# Reading a nanobody interface, side chain by side chain

The target is a glycosyltransferase subfamily 4-like N-terminal domain-containing protein from Enterobacteriaceae, possibly just one domain of it: MSKKITVFGTRGIPDVLGGVETHCQNLYPAIKQQFDADICVIARSPYVNYKRSVYKKVETYALWAPKKRSLEAIVHSVLAAFRTRIDHSDIVHVHAIGPGLVIPLLRVMGKKVVFTHHGPDYDRQKWGFVAKKILLLGERWAVRYANEVIVISEVINQLIQKNMVAMMRI

The starting nanobody is: EVQLVESGGGLVQPGGSLRLSCAASGYTDSIAYEGWYRQAPGKGREFVAAISRDGRTKYADSVKGRFTISRDNSKNTVYLQMNSLRAEDTAVYYCAADLFDSFGPLYWGQGTQVTVSS

Co-folded model of the target and the binder:
């Protein structure tokens, strides 16, 4: 039986504007070429024109996300986490620190979790005090509870090590 | 906060050209990608083109060779040069921006109408 990999934390693929989106659009077809794995990328419905589709042998499907900016990523991530149960996912790849808040839930569900840190959202935007604390909690939870943590640069690796004990690969 | 204002839409004959502009204001240093989507009546919003902060570009297949995206960093403005316009290019064109951390929603402009008609 091939392993089932479910991906969320991205707005979707293909042809969705964004850095995480471009990364995922290139990464998962490359993984599919090298390994016999079933890969599904869960998109956010506002950004794609499909319910279910296939891109270069990578399955994609859209789950609803609320229109409210502060809730979009978190609510979608909770729905996606429960979807991994229904889909019998073996490995869950979570992108970014906001969606990272659901990683403890995935671990309680018995999932193997890979987390990719795309940068410290809380430093680059004008976030209110409560929102910053929630994002910092998401970063801490993601790095502590994921089975594997991937960072996109050494700068992010040093930041994570400064803030908490973590093991990183680039 | 980032705000995006589109301009340059209008009515043009098939085969004609238009240049759309998207001026960004606010926390523009946080922008990693900018681009254009379009939405025809009764259809979903469709990706058109994007440009990254370092100048890499990406186009939907339906517009390759006809549209060119560019950026003027001194004006915080992104342009979409649309040549060889066709009736199927008729849509509301939206400027969109993604910030460096990219887990949240895109920022959107209000849209500018492009109509290609005889």
């Amino acid at each position: 039986m091939s392993k089932k990999i479910t991906v969320f934390g991205t707005r979707g693929i293909p042809d969705v504007l964004g850095g995480v989106e471009t990364h995922c659009q290139n990464l998962y077809p490359a993984i599919k070429q090298q390994f016999d794995a079933d890969i599904c990328v869960i998109a956010r419905s506002p950004y794609v024109n499909y319910k279910r589709s296939v891109y270069k042998k990578v399955e994609t499907y859209a789950l609803w996300a609320p229109k409210k900016r502060s809730l979009e990523a978190i609510v979608h991530s909770v729905l996606a986490a429960f979807r991994t149960r229904i889909d019998h996912s073996d490995i869950v790849h979570v992108h970014a620190i906001g969606p990272g808040l659901v990683i403890p839930l995935l671990r309680v569900m018995g999932k193997k979790v890979v987390f990719t840190h795309h940068g410290p959202d809380y430093d680059r935007q004008k976030w209110g005090f409560v929102a910053k604390k929630i994002l910092l909690l998401g970063e801490r939870w993601a790095v502590r509870y994921a089975n594997e943590v991937i960072v996109i640069s050494e700068v992010i690796n040093q930041l994570i090590q400064k803030n908490m004990v973590a093991m990183m690969r680039i | 906060e980032v705000q995006l204002v589109e301009s340059g839409g209008g009515l043009v004959q098939p085969g004609g050209s238009l240049r759309l502009s998207c001026a960004a204001s606010g926390y523009t240093d946080s922008i990693a990608y900018e681009g254009w989507y379009r939405q025809a009546p009764g259809k979903g919003r469709e990706f058109v083109a994007a440009i990254s902060r370092d100048g890499r570009t990406k186009y939907a297949d339906s517009v390759k060779g006809r549209f060119t995206i560019s950026r003027d960093n001194s004006k915080n403005t992104v342009y979409l040069q649309m040549n060889s316009l066709r009736a199927e290019d008729t849509a509301v064109y939206y400027c969109a921006a993604d910030l460096f951390d990219s887990f949240g929603p895109l920022y959107w402009g209000q849209g500018t109408q492009v109509t290609v008609s005889s």

Numbering runs sequentially along each chain and follows no antibody scheme. Every structure and every shift in binding described here comes from computation, not experiment.

The site consists largely of loops. The target's Leu17 is surrounded by the binder's Tyr33, Tyr37, Ala50 and Leu106. The binder's third antigen-binding loop, CDR3, forms backbone hydrogen bonds with target Arg11, Arg44, Tyr47 and Arg69, and its Asp98 makes a salt bridge to that same Arg11. Each trial alters the parent sequence, meaning the best binder design so far.

## CDR3 and its surroundings

The first trial is Lys58→Tyr/Ser102→Tyr/Leu106→Gln. Lys58, in CDR2, hydrogen-bonds to target Gln25. Ser102 lies against target Val20 and bonds to Arg11 through its backbone, while Leu106 nestles among target Arg11, Leu17 and Tyr47. Computed binding goes down sharply. No reliable complex emerges, so new contacts cannot be read. A polar glutamine may suit the leucine's niche poorly, or tyrosine may crowd position 102, but neither is tested alone.

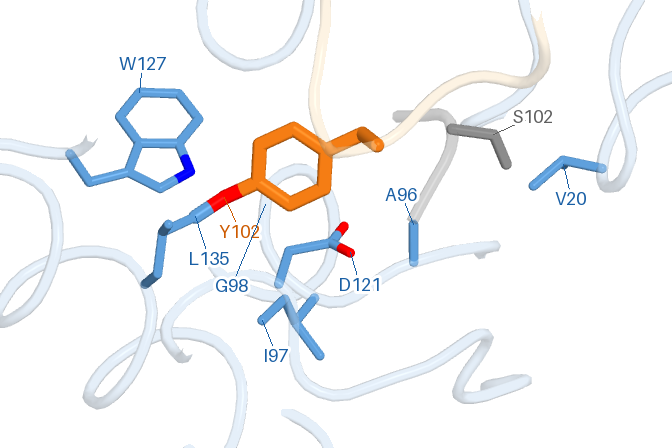
Ser102→Tyr, with the old side chain gray, the new one orange, and target residues including Val20, Asp121 and Trp127 blue. Dashes in these pictures mark polar contacts in a single prediction; a bond that most other predictions lack is treated as absent in the text.

Next comes Tyr27→Gln/Ala96→Ile/Ser102→Tyr. Tyr27, in CDR1, rests on target Lys126, the binder's Ala96 grazes target Leu17, and Ser102 meets target Arg11 and Val20. This variant is expected to be a much weaker binder, and its placement is uncertain. Tyr102 is common to both losses, which casts suspicion on its bulk without proving the case.

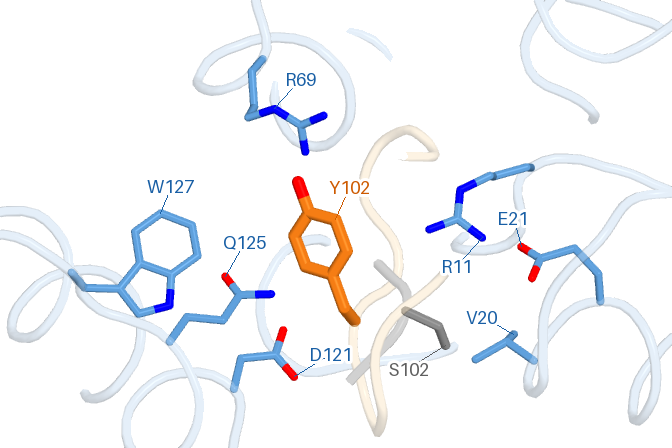
Ser102→Tyr, laid onto the parent's pose near target Arg11, Val20 and Asp121.

Ala96→Met changes only the small residue at the base of CDR3 that brushes target Leu17. It is predicted to weaken binding greatly. There is no dependable structure to inspect, but a reasonable inference is that this position has little room for a larger side chain, which would also fit the isoleucine result.

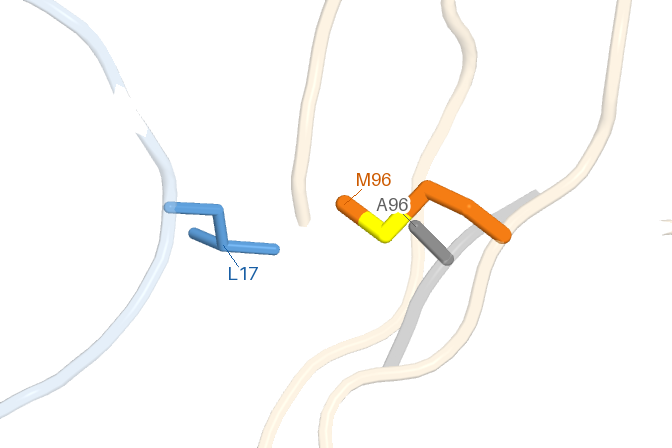
The binder's Ala96→Met beside target Leu17.

Phe100→Glu replaces a CDR3 ring that leans on target Arg124. Computed binding stays about level, and the parent sequence is kept. Glu100 still lies against that arginine and adds a backbone hydrogen bond to it, though no salt bridge appears. The aromatic ring seems dispensable.

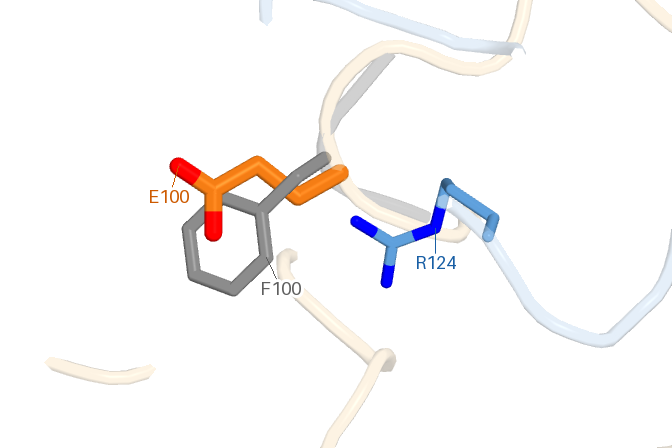
Phe100→Glu beside target Arg124.

## CDR1 at the target's Leu17 loop

Tyr33→Thr shortens a side chain that spans target Leu17, Gly18 and Gly19. The substitution is expected to enhance affinity, and it enters the parent sequence. Thr33 keeps only the Leu17 contact, so the contacts alone do not explain the gain. Perhaps a compact residue sits more comfortably against this glycine-rich stretch.

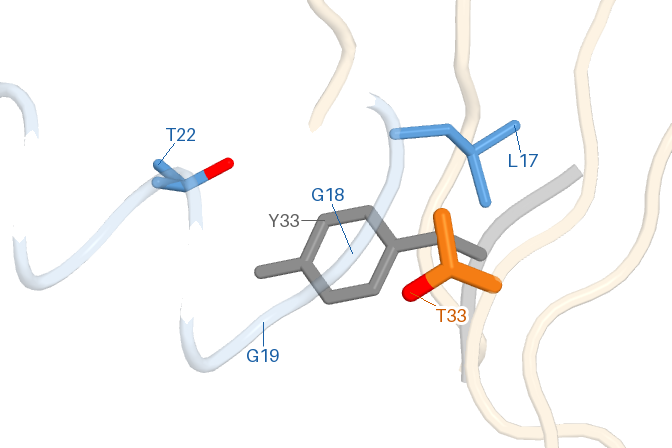
Tyr33→Thr with target Leu17, Gly18, Gly19 and Thr22.

## CDR3 among the target's arginines

Asp101→Trp/Phe103→Val/Leu106→Ile/Tyr107→Val reworks much of the loop. Asp101 adjoins target Asp121, and Phe103 fills a mostly nonpolar pocket that includes target Ala73, Pro99, Trp127 and Leu135. Leu106 sits among target Arg11, Leu17 and Tyr47, and Tyr107 touches target Arg69. By the model, the variant is less likely to bind. Trp101 reaches target His118, Gly119 and Arg124, but Val103 gives up the pocket, Ile106 lacks the leucine's backbone hydrogen bonds, and Val107 makes no lasting contact. Those losses probably outweigh the additions.

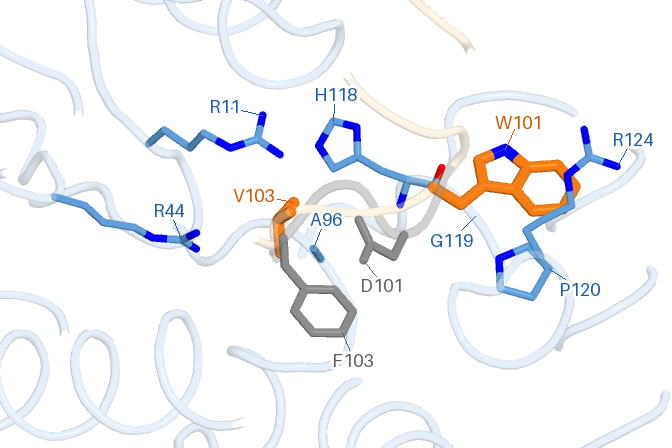
Asp101→Trp/Phe103→Val with target residues including Arg44, His118, Gly119 and Arg124.

Gly104→Asp adds a side chain where the binder's backbone hydrogen-bonds to target Arg11. Computed binding falls steeply, leaving no trustworthy arrangement of the chains. Glycine allows tight fits and unusual backbone angles, which the loop may need with its present neighboring residues.

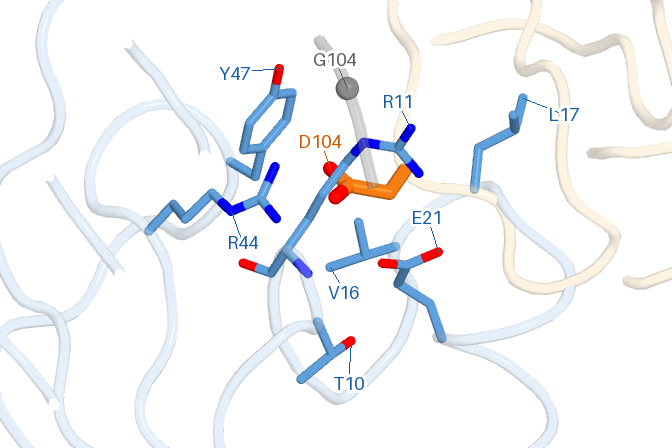
Gly104→Asp, laid onto the parent's pose near target Arg11, Glu21 and Arg44.

In Ser30→Thr/Phe103→Val/Gly104→Ser/Leu106→Ile, the CDR1 serine has no stable partner. Phe103 occupies the pocket, Gly104 bonds to target Arg11, and Leu106 lies against target Leu17 and Tyr47. The set is expected to reduce affinity substantially. Thr30 skims target Arg124, Val103 retains only Ala73 and Trp127 of the pocket, and Ser104 adds a hydrogen bond to target Lys126. Binder positions 105 and 106 lose their backbone bonds to target Arg69, suggesting a less securely seated loop.

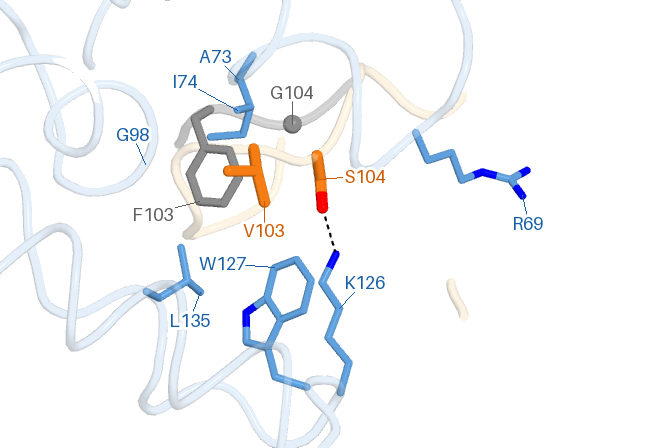
Phe103→Val/Gly104→Ser, with the old binder laid onto the new pose near target Ala73, Lys126 and Trp127.

Pro105→Gln removes a rigid residue that touches target Arg69 and Glu72 and has a backbone bond to the former. This is predicted to weaken binding. Gln105 reaches the backbone of target Lys67, but the Arg69 bond disappears, as does the bond from binder Phe103 to target Arg44. Proline may help hold this version of the loop in place.

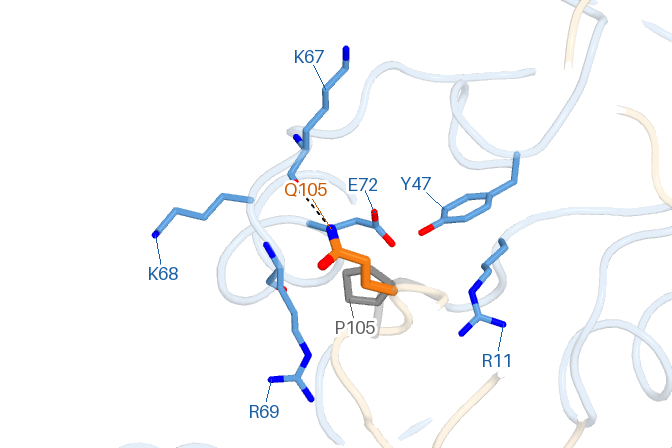
Pro105→Gln with target Lys67, Lys68, Arg69 and Glu72.

Phe100→Ile/Asp101→Asn/Pro105→Gln combines that same substitution with changes beside target Asp121, which Phe100 now brushes and Asp101 contacts. Computed binding goes down. Ile100 meets target Arg124, Asn101 meets His118 and Gly119, and Gln105 bonds to both Lys67 and Arg69. These contacts do not readily explain the decline, although binder Phe103 again loses touch with target Pro99.

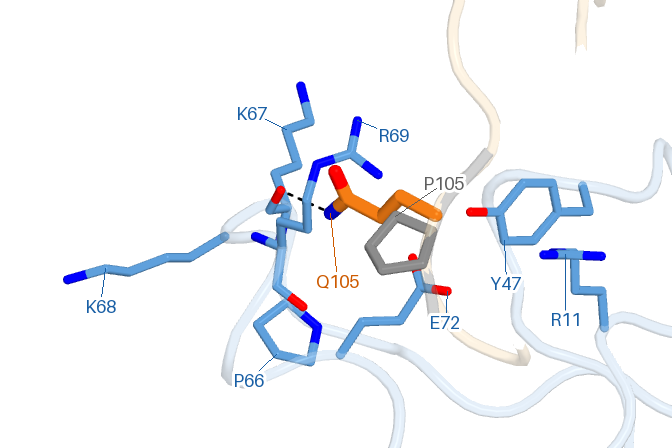
Pro105→Gln near target Pro66, Lys67, Arg69 and Glu72.

Gly104→Lys puts a long, positive side chain on the backbone that bonds to target Arg11. The model finds this variant far less likely to bind and cannot place it reliably. Since either charge fares badly in this parent sequence, crowding or loop shape is a likelier cause than charge alone.

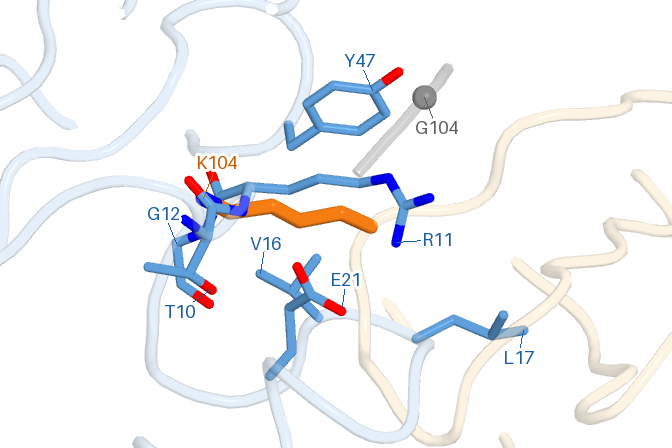
Gly104→Lys, laid onto the parent's pose near target Arg11, Leu17 and Glu21.

Asp101→Asn/Phe103→Thr/Gly104→Asp/Pro105→Gln alters the residues facing, respectively, the target's Asp121, nonpolar pocket, Arg11, and Arg69 with Glu72. The combination is predicted to strengthen binding and becomes the parent sequence. Asn101 lies along target His118, Gly119 and Pro120. Thr103 leaves the pocket and hydrogen-bonds to target Arg44 and the backbone of Gly9. Asp104 keeps the bond to target Arg11 and forms a salt bridge with Lys126, despite the like charge of nearby Asp121. Gln105 bonds to target Lys67, Arg69 and Glu72.

Asp104 and Gln105 each lower computed binding alone, so their effects depend on context. Plausibly, threonine's hydroxyl, which valine lacks, supports a different seating of the loop that accommodates them. No variant isolates its role.

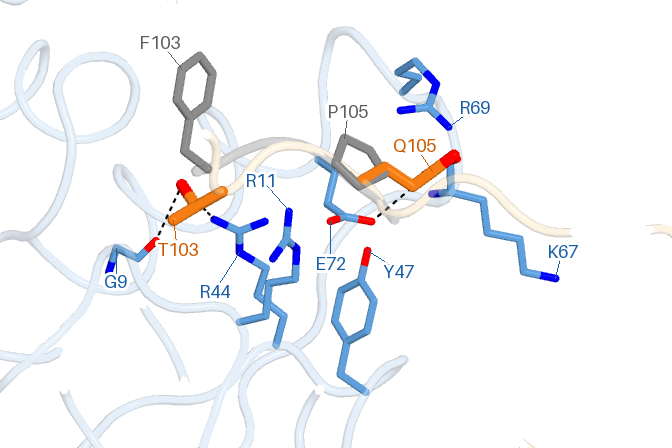
Phe103→Thr/Pro105→Gln with target Gly9, Arg44, Lys67 and Glu72.

## The flank at target Arg124 and the neighboring loops

In Ala32→Gly/Glu34→Met/Phe100→Ile, Ala32 has no persistent target contact, Glu34 grazes target Leu17, and Phe100 lightly meets target Asp121 and Arg124. Computed binding goes up, and all three substitutions join the parent sequence. Ile100 gains a backbone bond to target Arg124, while Gly32 and Met34 add no direct contacts. Elsewhere, binder Thr33, Phe47 and Lys58 pick up target Gly18, Leu17 and Val16, respectively. The benefit may be partly indirect and cannot be assigned to one substitution.

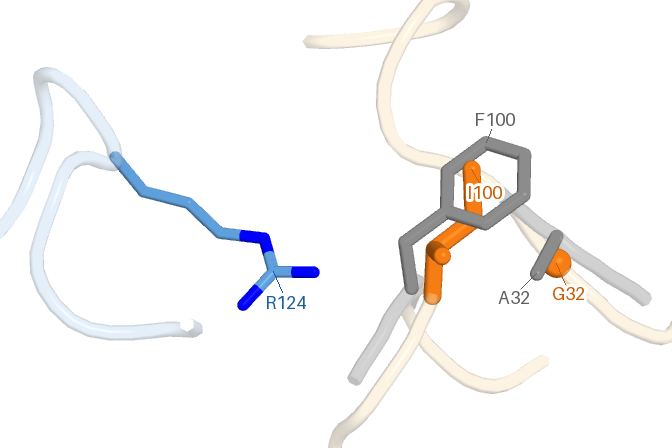
Ala32→Gly/Phe100→Ile with target Arg124.

Ala96→Trp/Ile100→Ser/Ser102→Thr/Tyr107→Phe changes the alanine near target Leu17, the residues whose backbones bond to target Arg124 and Arg11, and the ring against target Arg69. The result is expected to be a far weaker binder, with no credible complex to examine. Tryptophan fits the suspected size limit at position 96, though the other substitutions may contribute.

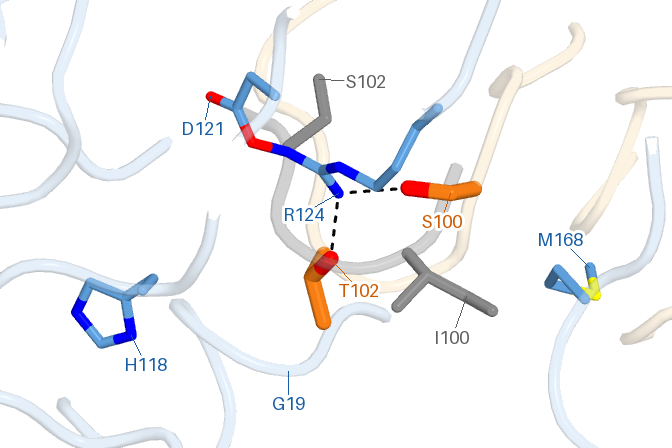
Ile100→Ser/Ser102→Thr near target Gly19, His118, Asp121 and Arg124.

With Tyr27→Asp/Lys58→Tyr/Ile100→Tyr, the outgoing tyrosine rests on target Gln125 and Lys126, the lysine hydrogen-bonds to target Val16, Thr22 and Gln25, and the isoleucine's backbone bonds to target Arg124. Predicted affinity is essentially unchanged, so the parent sequence stands. Asp27 still touches target Lys126, Tyr58 trades the hydrogen bonds for contact with Thr22, and Tyr100 keeps its backbone bond. A new bond from binder Asp98 to target Gly19 may offset the losses.

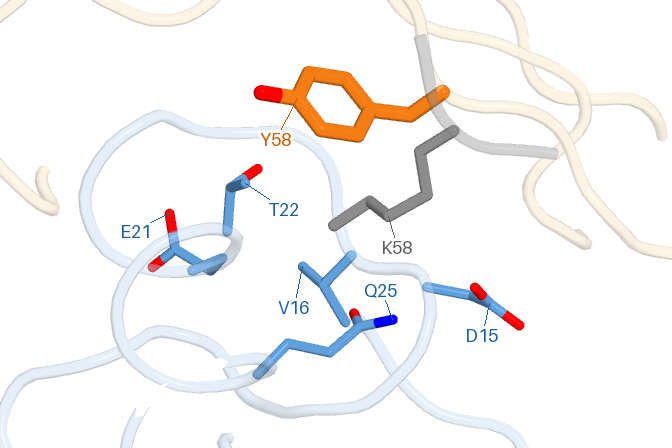
Lys58→Tyr with target Val16, Thr22 and Gln25.

## The whole interface

The best design overall carries Ala32→Gly/Tyr33→Thr/Glu34→Met/Phe100→Ile/Asp101→Asn/Phe103→Thr/Gly104→Asp/Pro105→Gln and is expected to be a much stronger binder than the starting nanobody.

Its sequence is: EVQLVESGGGLVQPGGSLRLSCAASGYTDSIGTMGWYRQAPGKGREFVAAISRDGRTKYADSVKGRFTISRDNSKNTVYLQMNSLRAEDTAVYYCAADLINSTDQLYWGQGTQVTVSS

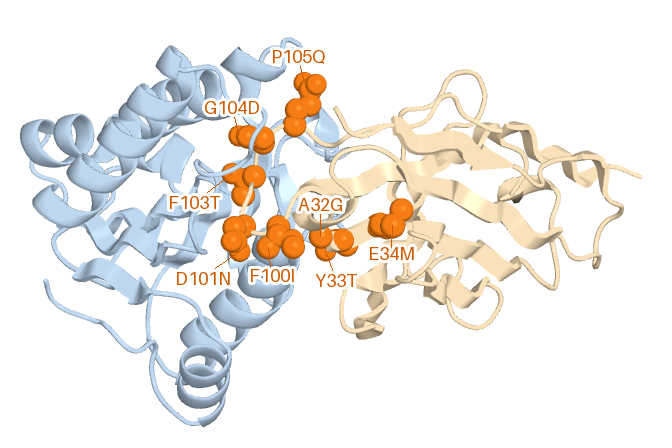
The final complex, with the target pale blue, the binder pale orange, and side chains that differ from the start as orange spheres.

The predictions favor a binder that encloses target Leu17 with a compact Thr33 and the retained Tyr37, Phe47, Ala50 and Leu106. Target Arg11 is held by an acidic Asp98 and the backbone at binder positions 102 and 104. Binder position 100 accepts varied side chains, probably because its bond to target Arg124 uses the backbone. Isoleucine there is favored together with Gly32 and Met34.

At the center of CDR3, the predictions favor the polar set of Asn101, Thr103, Asp104 and Gln105, taken as a unit. Its hydrogen bonds look more durable than the salt bridge to target Lys126, which is absent from the final complex. The predictions argue against enlarging the binder's Ala96, and against replacing Gly104 or Pro105 while Phe103 remains. Tyrosine at 102, valine at 103 and replacements for Leu106 also look unfavorable, though that evidence comes only from combined substitutions.